# Shaping a minibinder for a DUF4325 protein

A lone tyrosine sits in a loop at the binding site of this target, a DUF4325 domain-containing protein from Burkholderiales. The site also includes serines and threonines, exposed backbone, and a helix bearing both oily and charged side chains. The starting binder was an 85-residue helical minibinder.

Target sequence: MSQTVIDFGKLEGPVFTGRPRGEQLRTKLGVDALDESDQVVEVKIPDTTYSVSSSFVLGLFGKSVVHAGSKQAFYEKFHFQTSQLFRDVVDTCVTRALQNKTLFDH

Starting binder: SQKETAKEIYEEVLKAEDEKELLEKAYKKYGYDPKDGDIPNQVLYYLLAMGKITKKEFKKLAKFYRKNPEKKILKSLKKLIKKYQ

This is the structural model for those sequences.
């Protein structure tokens, strides 16, 4: 049964730091498979979350951003339910991942 | 546990005398990139867990360190820790 909700409130927090830790969580949650699926993924970052760094988000979702190919496509697939503060962190990660994709393509 | 990780980083900041060495240790052990504010976030979380700062203060300070990633963080964090001891 595929999981369609990623709830930071149920993950080991309340501080989410470090790209390798984000990558480990990506593997545990099977996000590669979600990227290939037609599922929309809900991502909840509730107010019980104190901090999420962009390096953690890059580890967890950076490949998903590249897979989607654009900011719009990424957010059409991954629906974030979060405060503006954390949305800004995710936006920073999305921008960085797309810039890195462009560099690697050259 | 994240509280134990936060305590470890807090103590490493307190005892560090060389910022480059601190950053290298954190990168090797936790993959922390200086540009992303991971070290400040852990110090701030430990201060929050000890009841030394509020959640509102946490968010303000975390935003400050996120926007100033290459500032001399060792000196800044030591000053912050001393303020709340």
């Amino acid at each position: 049964m595929s999981q369609t909700v990623i709830d930071f409130g149920k993950l080991e927090g309340p501080v989410f730091t470090g790209r390798p830790r984000g990558e480990q969580l990506r593997t545990k949650l099977g996000v590669d498979a979600l990227d290939e699926s037609d599922q929309v993924v809900e991502v909840k970052i509730p107010d019980t979350t104190y901090s999420v760094s962009s390096s953690f988000v890059l580890g967890l979702f950076g490949k998903s951003v590249v897979h989607a190919g654009s900011k719009q496509a990424f957010y059409e697939k991954f629906h974030f339910q979060t405060s503006q503060l954390f949305r800004d962190v995710v936006d920073t990660c999305v921008t960085r991942a797309l810039q890195n994709k462009t560099l690697f393509d050259h | 546990s994240q509280k134990e990780t936060a305590k470890e980083i807090y103590e490493e900041v307190l005892k560090a005398e060389d910022e480059k060495e601190l950053l290298e240790k954190a990168y090797k052990k936790y993959g922390y990139d200086p540009k992303d504010g991971d070290i400040p976030n852990q110090v701030l979380y430990y201060l929050l867990a000890m009841g030394k700062i509020t959640k509102k203060e946490f968010k303000k300070l975390a935003k400050f360190y996120r926007k100033n990633p290459e500032k001399k963080i060792l000196k800044s964090l030591k000053k912050l820790i001393k303020k709340y001891q």

All structures and binding outcomes described here were computed rather than measured. A script chose the mutations, and each trial was built on and compared with the best design so far, called the reference.

In the starting model, the binder's third helix carried Asp38, Asn41 and Gln42, which hydrogen-bonded to the target's small polar residues. Binder residues Tyr45, Leu48, Lys55 and Phe58 gathered around the target's tyrosine, Tyr50, while Arg66 in the binder's fourth helix reached target Val89.

## Trial 1: S1Y, Y30E and D38I

With S1Y at the binder's N-terminus, Y30E in helix 2 and D38I in helix 3, predicted binding was weaker. Binder Ser1 had only grazed target Glu12, and Tyr30 had brushed target Gly18 and Pro20. Asp38 was much more involved, resting on target Thr17 and hydrogen-bonding to Ser53, Ser55 and the Gly18 backbone. The variant could not be placed reliably on the target. Losing Asp38 seemed the likeliest cause, though this trial did not isolate it.

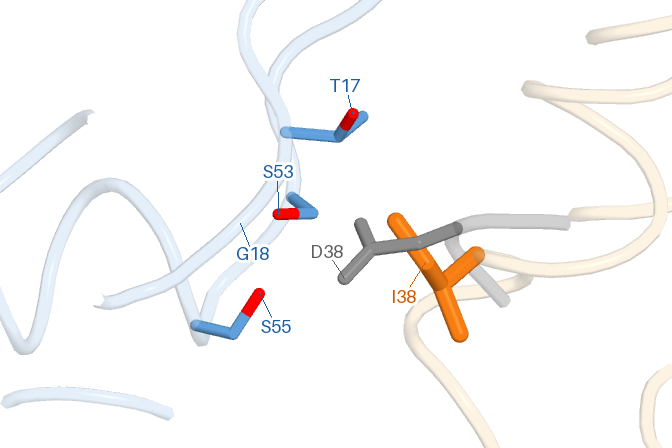
D38I beside target Thr17, Gly18, Ser53 and Ser55, with the old side chain in gray, the new one in orange and target residues in blue. The close-ups each come from a single predicted structure, whose polar contacts are dashed; some don't hold up in repeat predictions, and the text doesn't count them.

## Trial 2: D38H

On its own, D38H weakened the modelled interaction and left no dependable binding arrangement. Histidine can form hydrogen bonds, but its bulky, usually neutral ring probably could not replace a compact carboxylate among the target's hydroxyl and backbone groups.

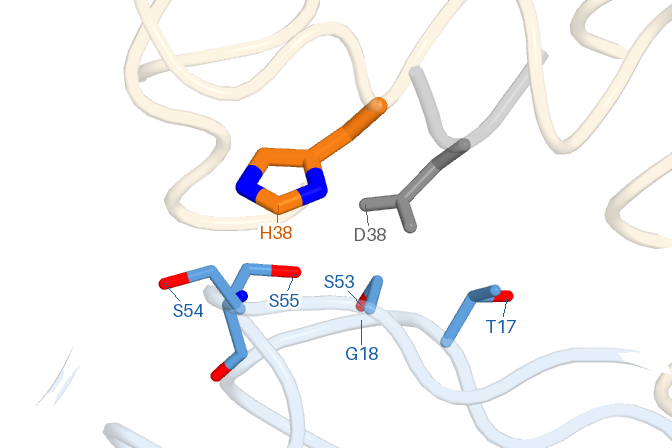
D38H with target Thr17, Gly18, Ser53, Ser54 and Ser55.

## Trial 3: Q2I

The mutation Q2I, in binder helix 1, left predicted binding about the same. Gln2 had lain against target Arg21 and hydrogen-bonded to it, whereas isoleucine only skimmed target Glu12, Gly13, Val15 and Arg21. That hydrogen bond apparently contributed little. The starting design remained the reference.

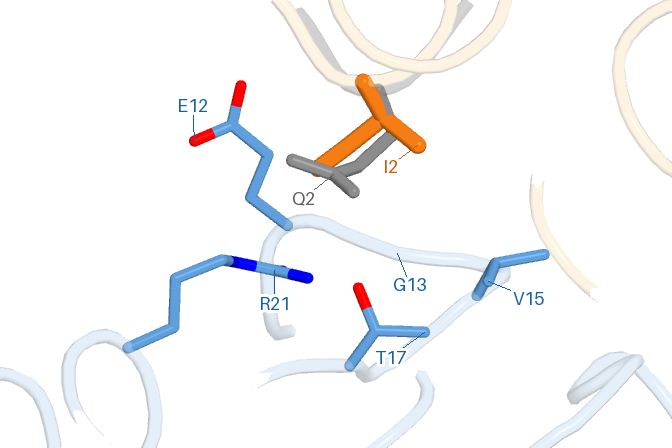
Q2I near target Glu12, Gly13, Val15, Thr17 and Arg21.

## Trial 4: D36H and N41R

Pairing D36H in a binder loop with N41R in helix 3 made predicted binding weaker. Asp36 had touched target Ser55 and formed a salt bridge with Arg96, while Asn41 had hydrogen-bonded to target Ser51. No convincing complex emerged. A long arginine may have crowded the space near Ser51, but either mutation could have been responsible.

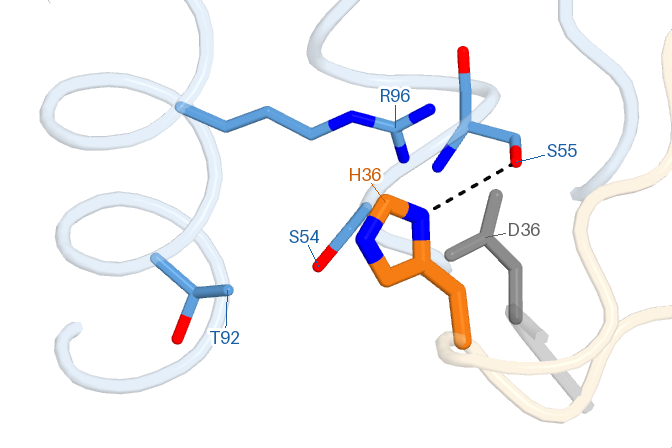
D36H alongside target Ser54, Ser55, Thr92 and Arg96.

## Trial 5: D38L

After D38L, the modelled interaction got weaker, and the binder's placement became uncertain. Leucine branches at the same point as aspartate but ends in methyl groups, which cannot accept hydrogen bonds from the target's serines. A similar shape was apparently not enough.

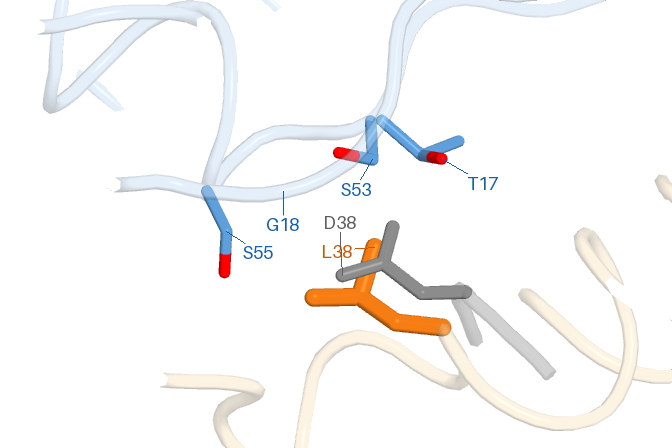
D38L among target Thr17, Gly18, Ser53 and Ser55.

## Trial 6: D38G

Removing the side chain with D38G gave weaker predicted binding, without a well-defined complex. Glycine cannot crowd anything, so excess bulk could not explain every result at this position. Loss of aspartate's polar contacts was the simpler shared explanation, although glycine may also have loosened helix 3.

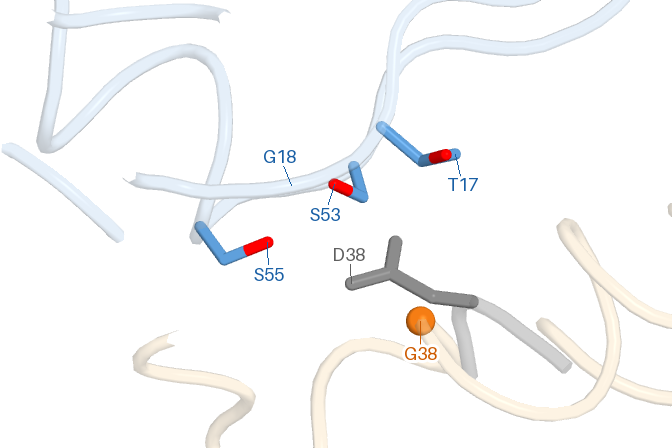
D38G facing target Thr17, Gly18, Ser53 and Ser55.

## Trial 7: Q42H

One turn further along binder helix 3, Q42H weakened the modelled interaction. Gln42 had hydrogen-bonded to target Thr17, and the variant had no trustworthy docking position. A rigid ring may have been unable to put a bonding atom where glutamine's flexible side chain had.

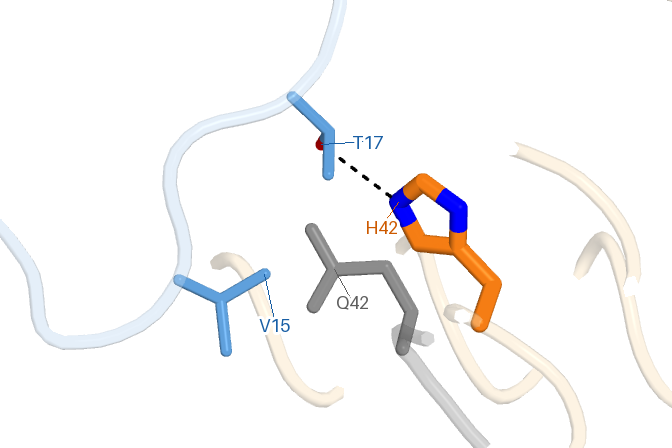
Q42H next to target Val15 and Thr17.

## Trial 8: D38K and K55M

When D38K was combined with K55M in helix 4, predicted binding was weaker, and the model settled on no clear arrangement. D38K reversed the charge facing the target's serines. Binder Lys55 had leaned on target Tyr50 and hydrogen-bonded to the Asp47 backbone, a bond that methionine's side chain cannot donate. Given the earlier results at position 38, D38K might have explained the loss by itself.

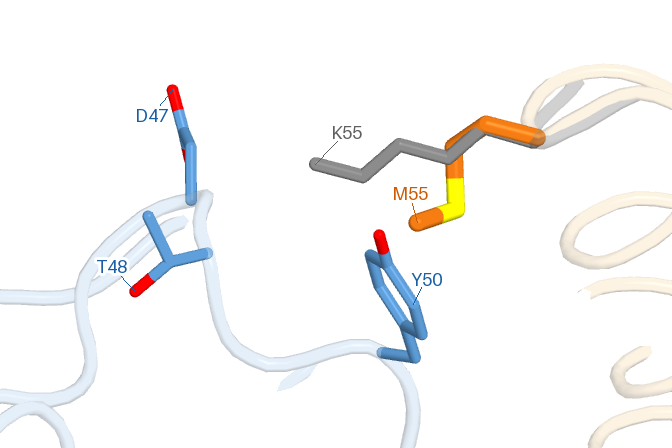
K55M with target Asp47, Thr48 and Tyr50, the variant superimposed on the earlier design's pose.

## Trial 9: D38T

The single mutation D38T made the modelled interaction weaker and the binding geometry unreliable. Threonine is small and polar, but it has less reach than aspartate and no charge. Together with the other replacements, it suggested that this spot favored the carboxylate itself over polarity in general.

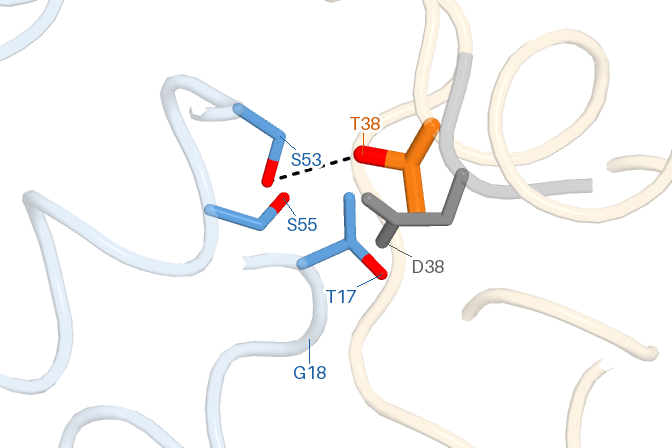
D38T set against target Thr17, Gly18, Ser53 and Ser55.

## Trial 10: Y32F, D36E and K55F

The loop mutations Y32F and D36E, together with K55F in helix 4, produced weaker predicted binding. Binder Tyr32 had covered target Thr17 and Gly18 and hydrogen-bonded to Thr17. Y32F removed its hydroxyl, D36E lengthened the acid paired with target Arg96, and K55F removed the amine available to the target's Asp47 backbone. With no credible complex to inspect, these effects could not be separated.

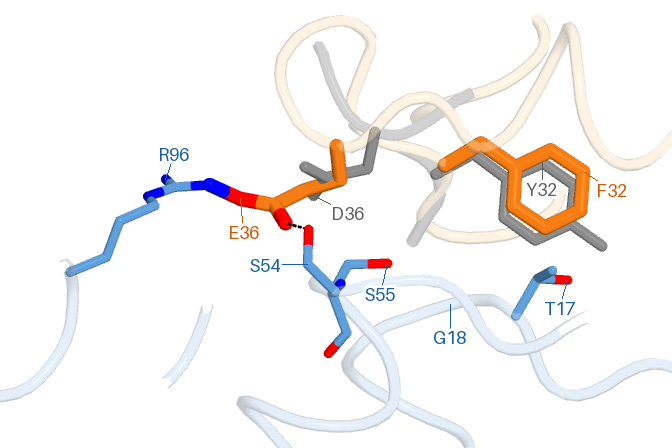
D36E and Y32F with target Thr17, Gly18, Ser54, Ser55 and Arg96.

## Trial 11: Q42A and L61K

With Q42A in helix 3 and L61K in helix 4, the modelled interaction got weaker, and the binder lacked a secure position. Alanine could not keep Gln42's hydrogen bond to target Thr17, a plausible cause given Q42H. Binder Leu61 had made no consistent target contact, but a charge there could have disturbed the binder's own packing. The starting design was still the reference.

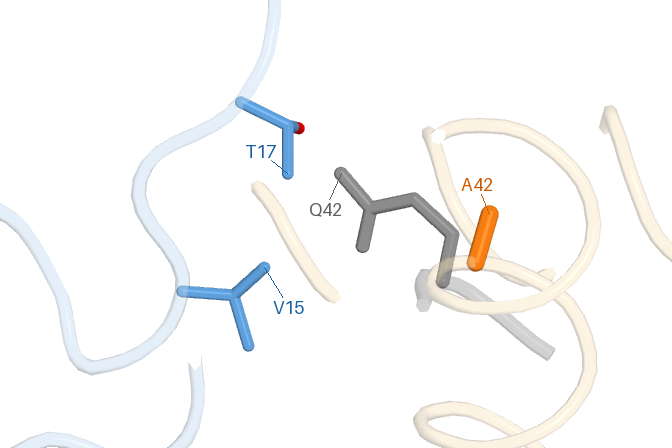
Q42A beside target Val15 and Thr17.

## Trial 12: D36A, N41S and R66F

Combining D36A in the loop, N41S in helix 3 and R66F in helix 4 made predicted binding much stronger. Ala36 gave up the salt bridge to target Arg96, but nestled against Ser54 and Ser55 and formed a backbone-to-backbone hydrogen bond with Ser54. Ser41 preserved the hydrogen bond to target Ser51. Where Arg66 had met only Val89, Phe66 spread across target Leu85, Asp88 and Val89.

Elsewhere, binder Lys59 gained a hydrogen bond to the target's Asp47 backbone, and Gln2 lost its bond to target Arg21. A closer loop fit and an aromatic ring on a partly oily helix were both plausible contributors. All three mutations entered the new reference.

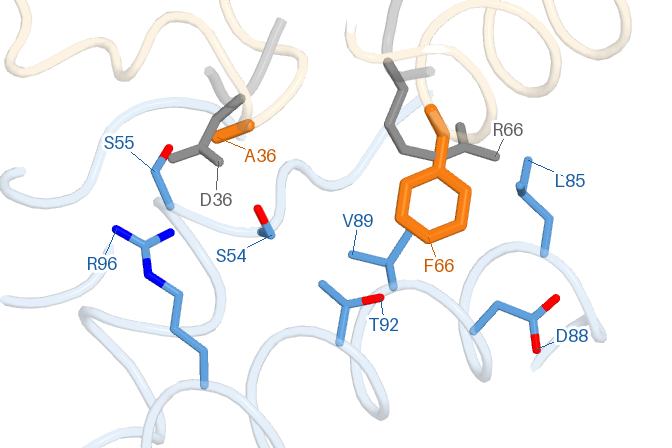
D36A and R66F with target Ser54, Ser55, Leu85, Asp88, Val89, Thr92 and Arg96.

## Trial 13: A36D and F66R

Restoring two original residues through A36D and F66R made the modelled interaction much weaker. Asp36 regained its salt bridge to target Arg96 and hydrogen-bonded to Ser55, but the backbone bond to Ser54 disappeared. Arg66 touched only target Leu85, which binder Lys63 no longer contacted, while Gln2 recovered its bond to target Arg21.

The added polar contacts evidently did not compensate. Because Ser41 was still present, N41S alone seemed insufficient for the previous gain, pointing to Ala36, Phe66 or both. The reference kept them.

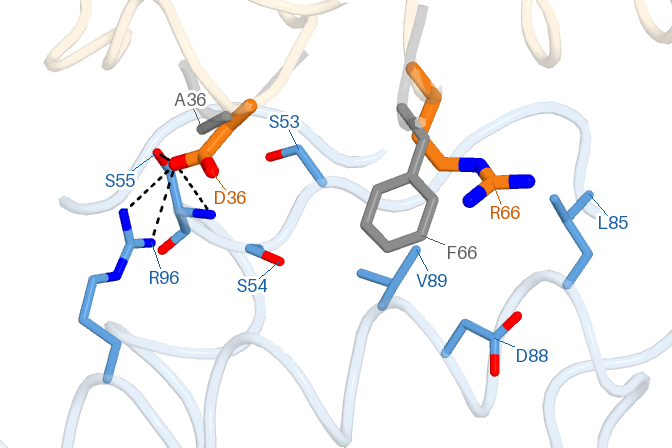
A36D and F66R with target Ser53, Ser54, Ser55, Leu85, Asp88, Val89 and Arg96.

## Trial 14: Q2I

Applied to the current reference, Q2I left predicted binding essentially unchanged and was not kept. Gln2 had rested on target Gly13, and isoleucine extended that contact to Glu12 and Arg21. Touching more of the target brought no clear benefit, perhaps because this end of the binder lay at the interface's edge.

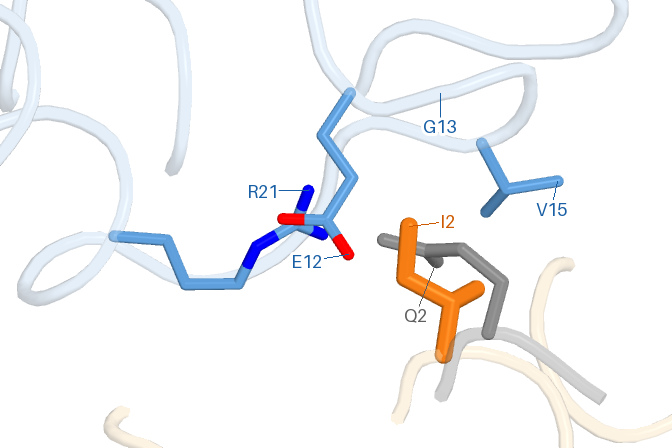
Q2I alongside target Glu12, Gly13, Val15 and Arg21.

## Trial 15: F66Q

With F66Q alone, predicted binding was weaker. Glutamine stayed against target Val89 and hydrogen-bonded to the Leu85 backbone, but lost the ring's packing against Leu85 and Asp88. Binder Lys55 also gained a hydrogen bond to target Tyr50. This trial isolated a contribution from Phe66, which stayed in the reference. Broad nonpolar coverage seemed to suit this helix better than the added hydrogen bonds.

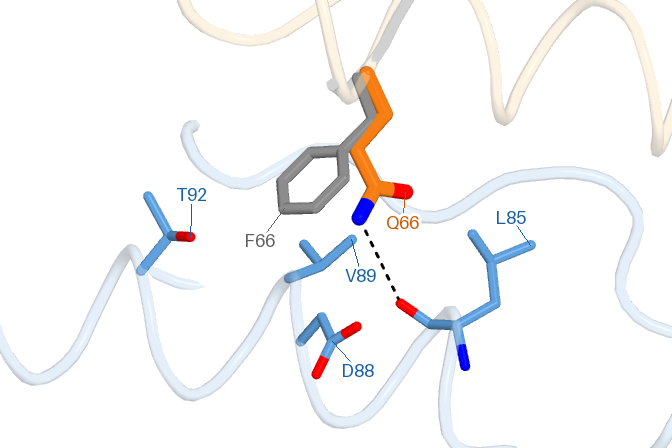
F66Q facing target Leu85, Asp88, Val89 and Thr92.

## Trial 16: L48S and K67Y

After L48S in helix 3 and K67Y in helix 4, the modelled interaction got stronger. Ser48 retained only a trace of leucine's contact with target Tyr50. Lys67 had scarcely reached target Asp88, whereas Tyr67 lay against Leu85 and Asp88 and hydrogen-bonded to the latter. New hydrogen bonds also joined the backbones of binder Gly31 and target Arg19, and linked binder Lys59 to the target's Thr49 backbone.

Tyrosine plausibly helped by offering a ring to the leucine and a hydroxyl to the acid, though neither mutation was tested alone. Both were carried forward.

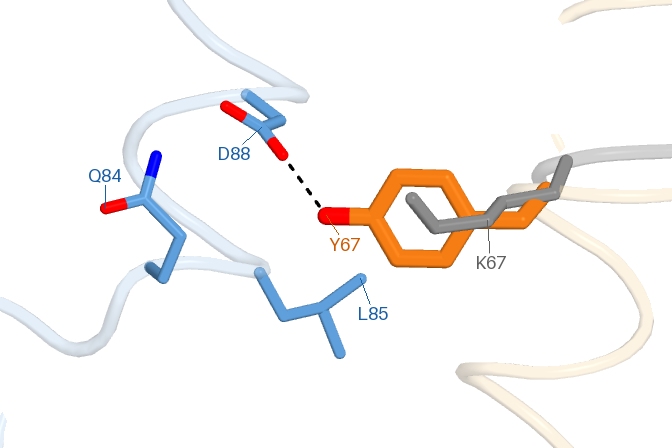
K67Y near target Gln84, Leu85 and Asp88.

## Trial 17: A62F

The helix 4 mutation A62F made predicted binding stronger. Ala62 had made no lasting contact with the target, but phenylalanine reached target Ser51, Leu85, Phe86 and Val89. The ring probably filled unused space between the target's loop and its hydrophobic helix face, one turn from binder Phe66. This mutation was kept.

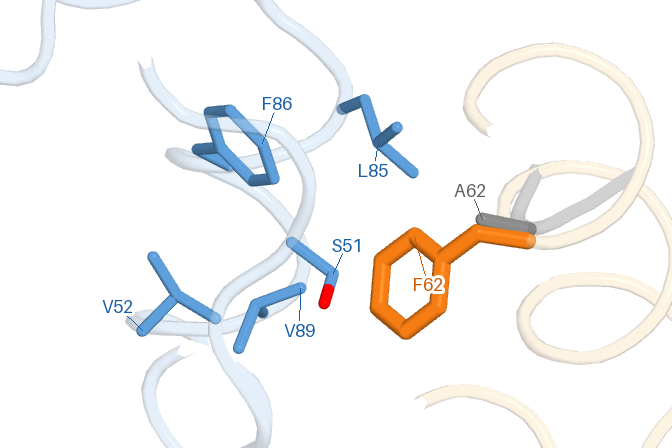
A62F among target Ser51, Val52, Leu85, Phe86 and Val89.

## The resulting design

The best design came from trial 17 and carried D36A, N41S, L48S, A62F, R66F and K67Y. Its predicted binding was much stronger than the starting binder's, and its interface was modelled with confidence.

Final binder: SQKETAKEIYEEVLKAEDEKELLEKAYKKYGYDPKAGDIPSQVLYYLSAMGKITKKEFKKLFKFYFYNPEKKILKSLKKLIKKYQ

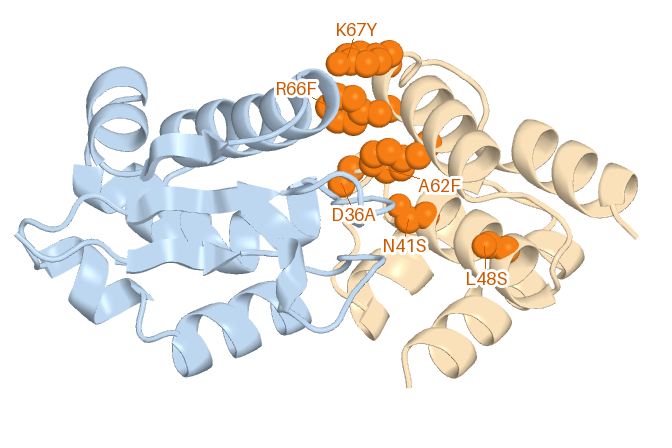
The whole final complex, with the target in pale blue, the binder in pale orange and side chains that differ from the start as orange spheres.

## What this target wants from a binder

The predictions favored a precise polar anchor, with binder Asp38 bonding to target Gly18, Ser53 and Ser55, and Gln42 bonding to target Thr17. They also favored aromatic side chains over the target helix carrying Leu85, Phe86, Asp88 and Val89. Single mutations supported binder Phe62 and Phe66, while the evidence for Tyr67 came from a pair.

Around these, the best model had a small Ala36 with its backbone bonded to target Ser54, and Ser41 bonded to target Ser51, though neither was mutated singly. Binder Tyr45 covered target Pro14 and Val15, Phe58 and Lys55 met target Tyr50, and Lys55 and Lys59 bonded to the target's Asp47 backbone.

The predictions argued against replacing Asp38 or Gln42 with any of the residues tried, and against trading Phe66 for a polar side chain. Isoleucine at position 2 offered no clear gain. Extra hydrogen bonds or salt bridges were also a poor guide, since variants that gained them while giving up aromatic packing had weaker predicted binding.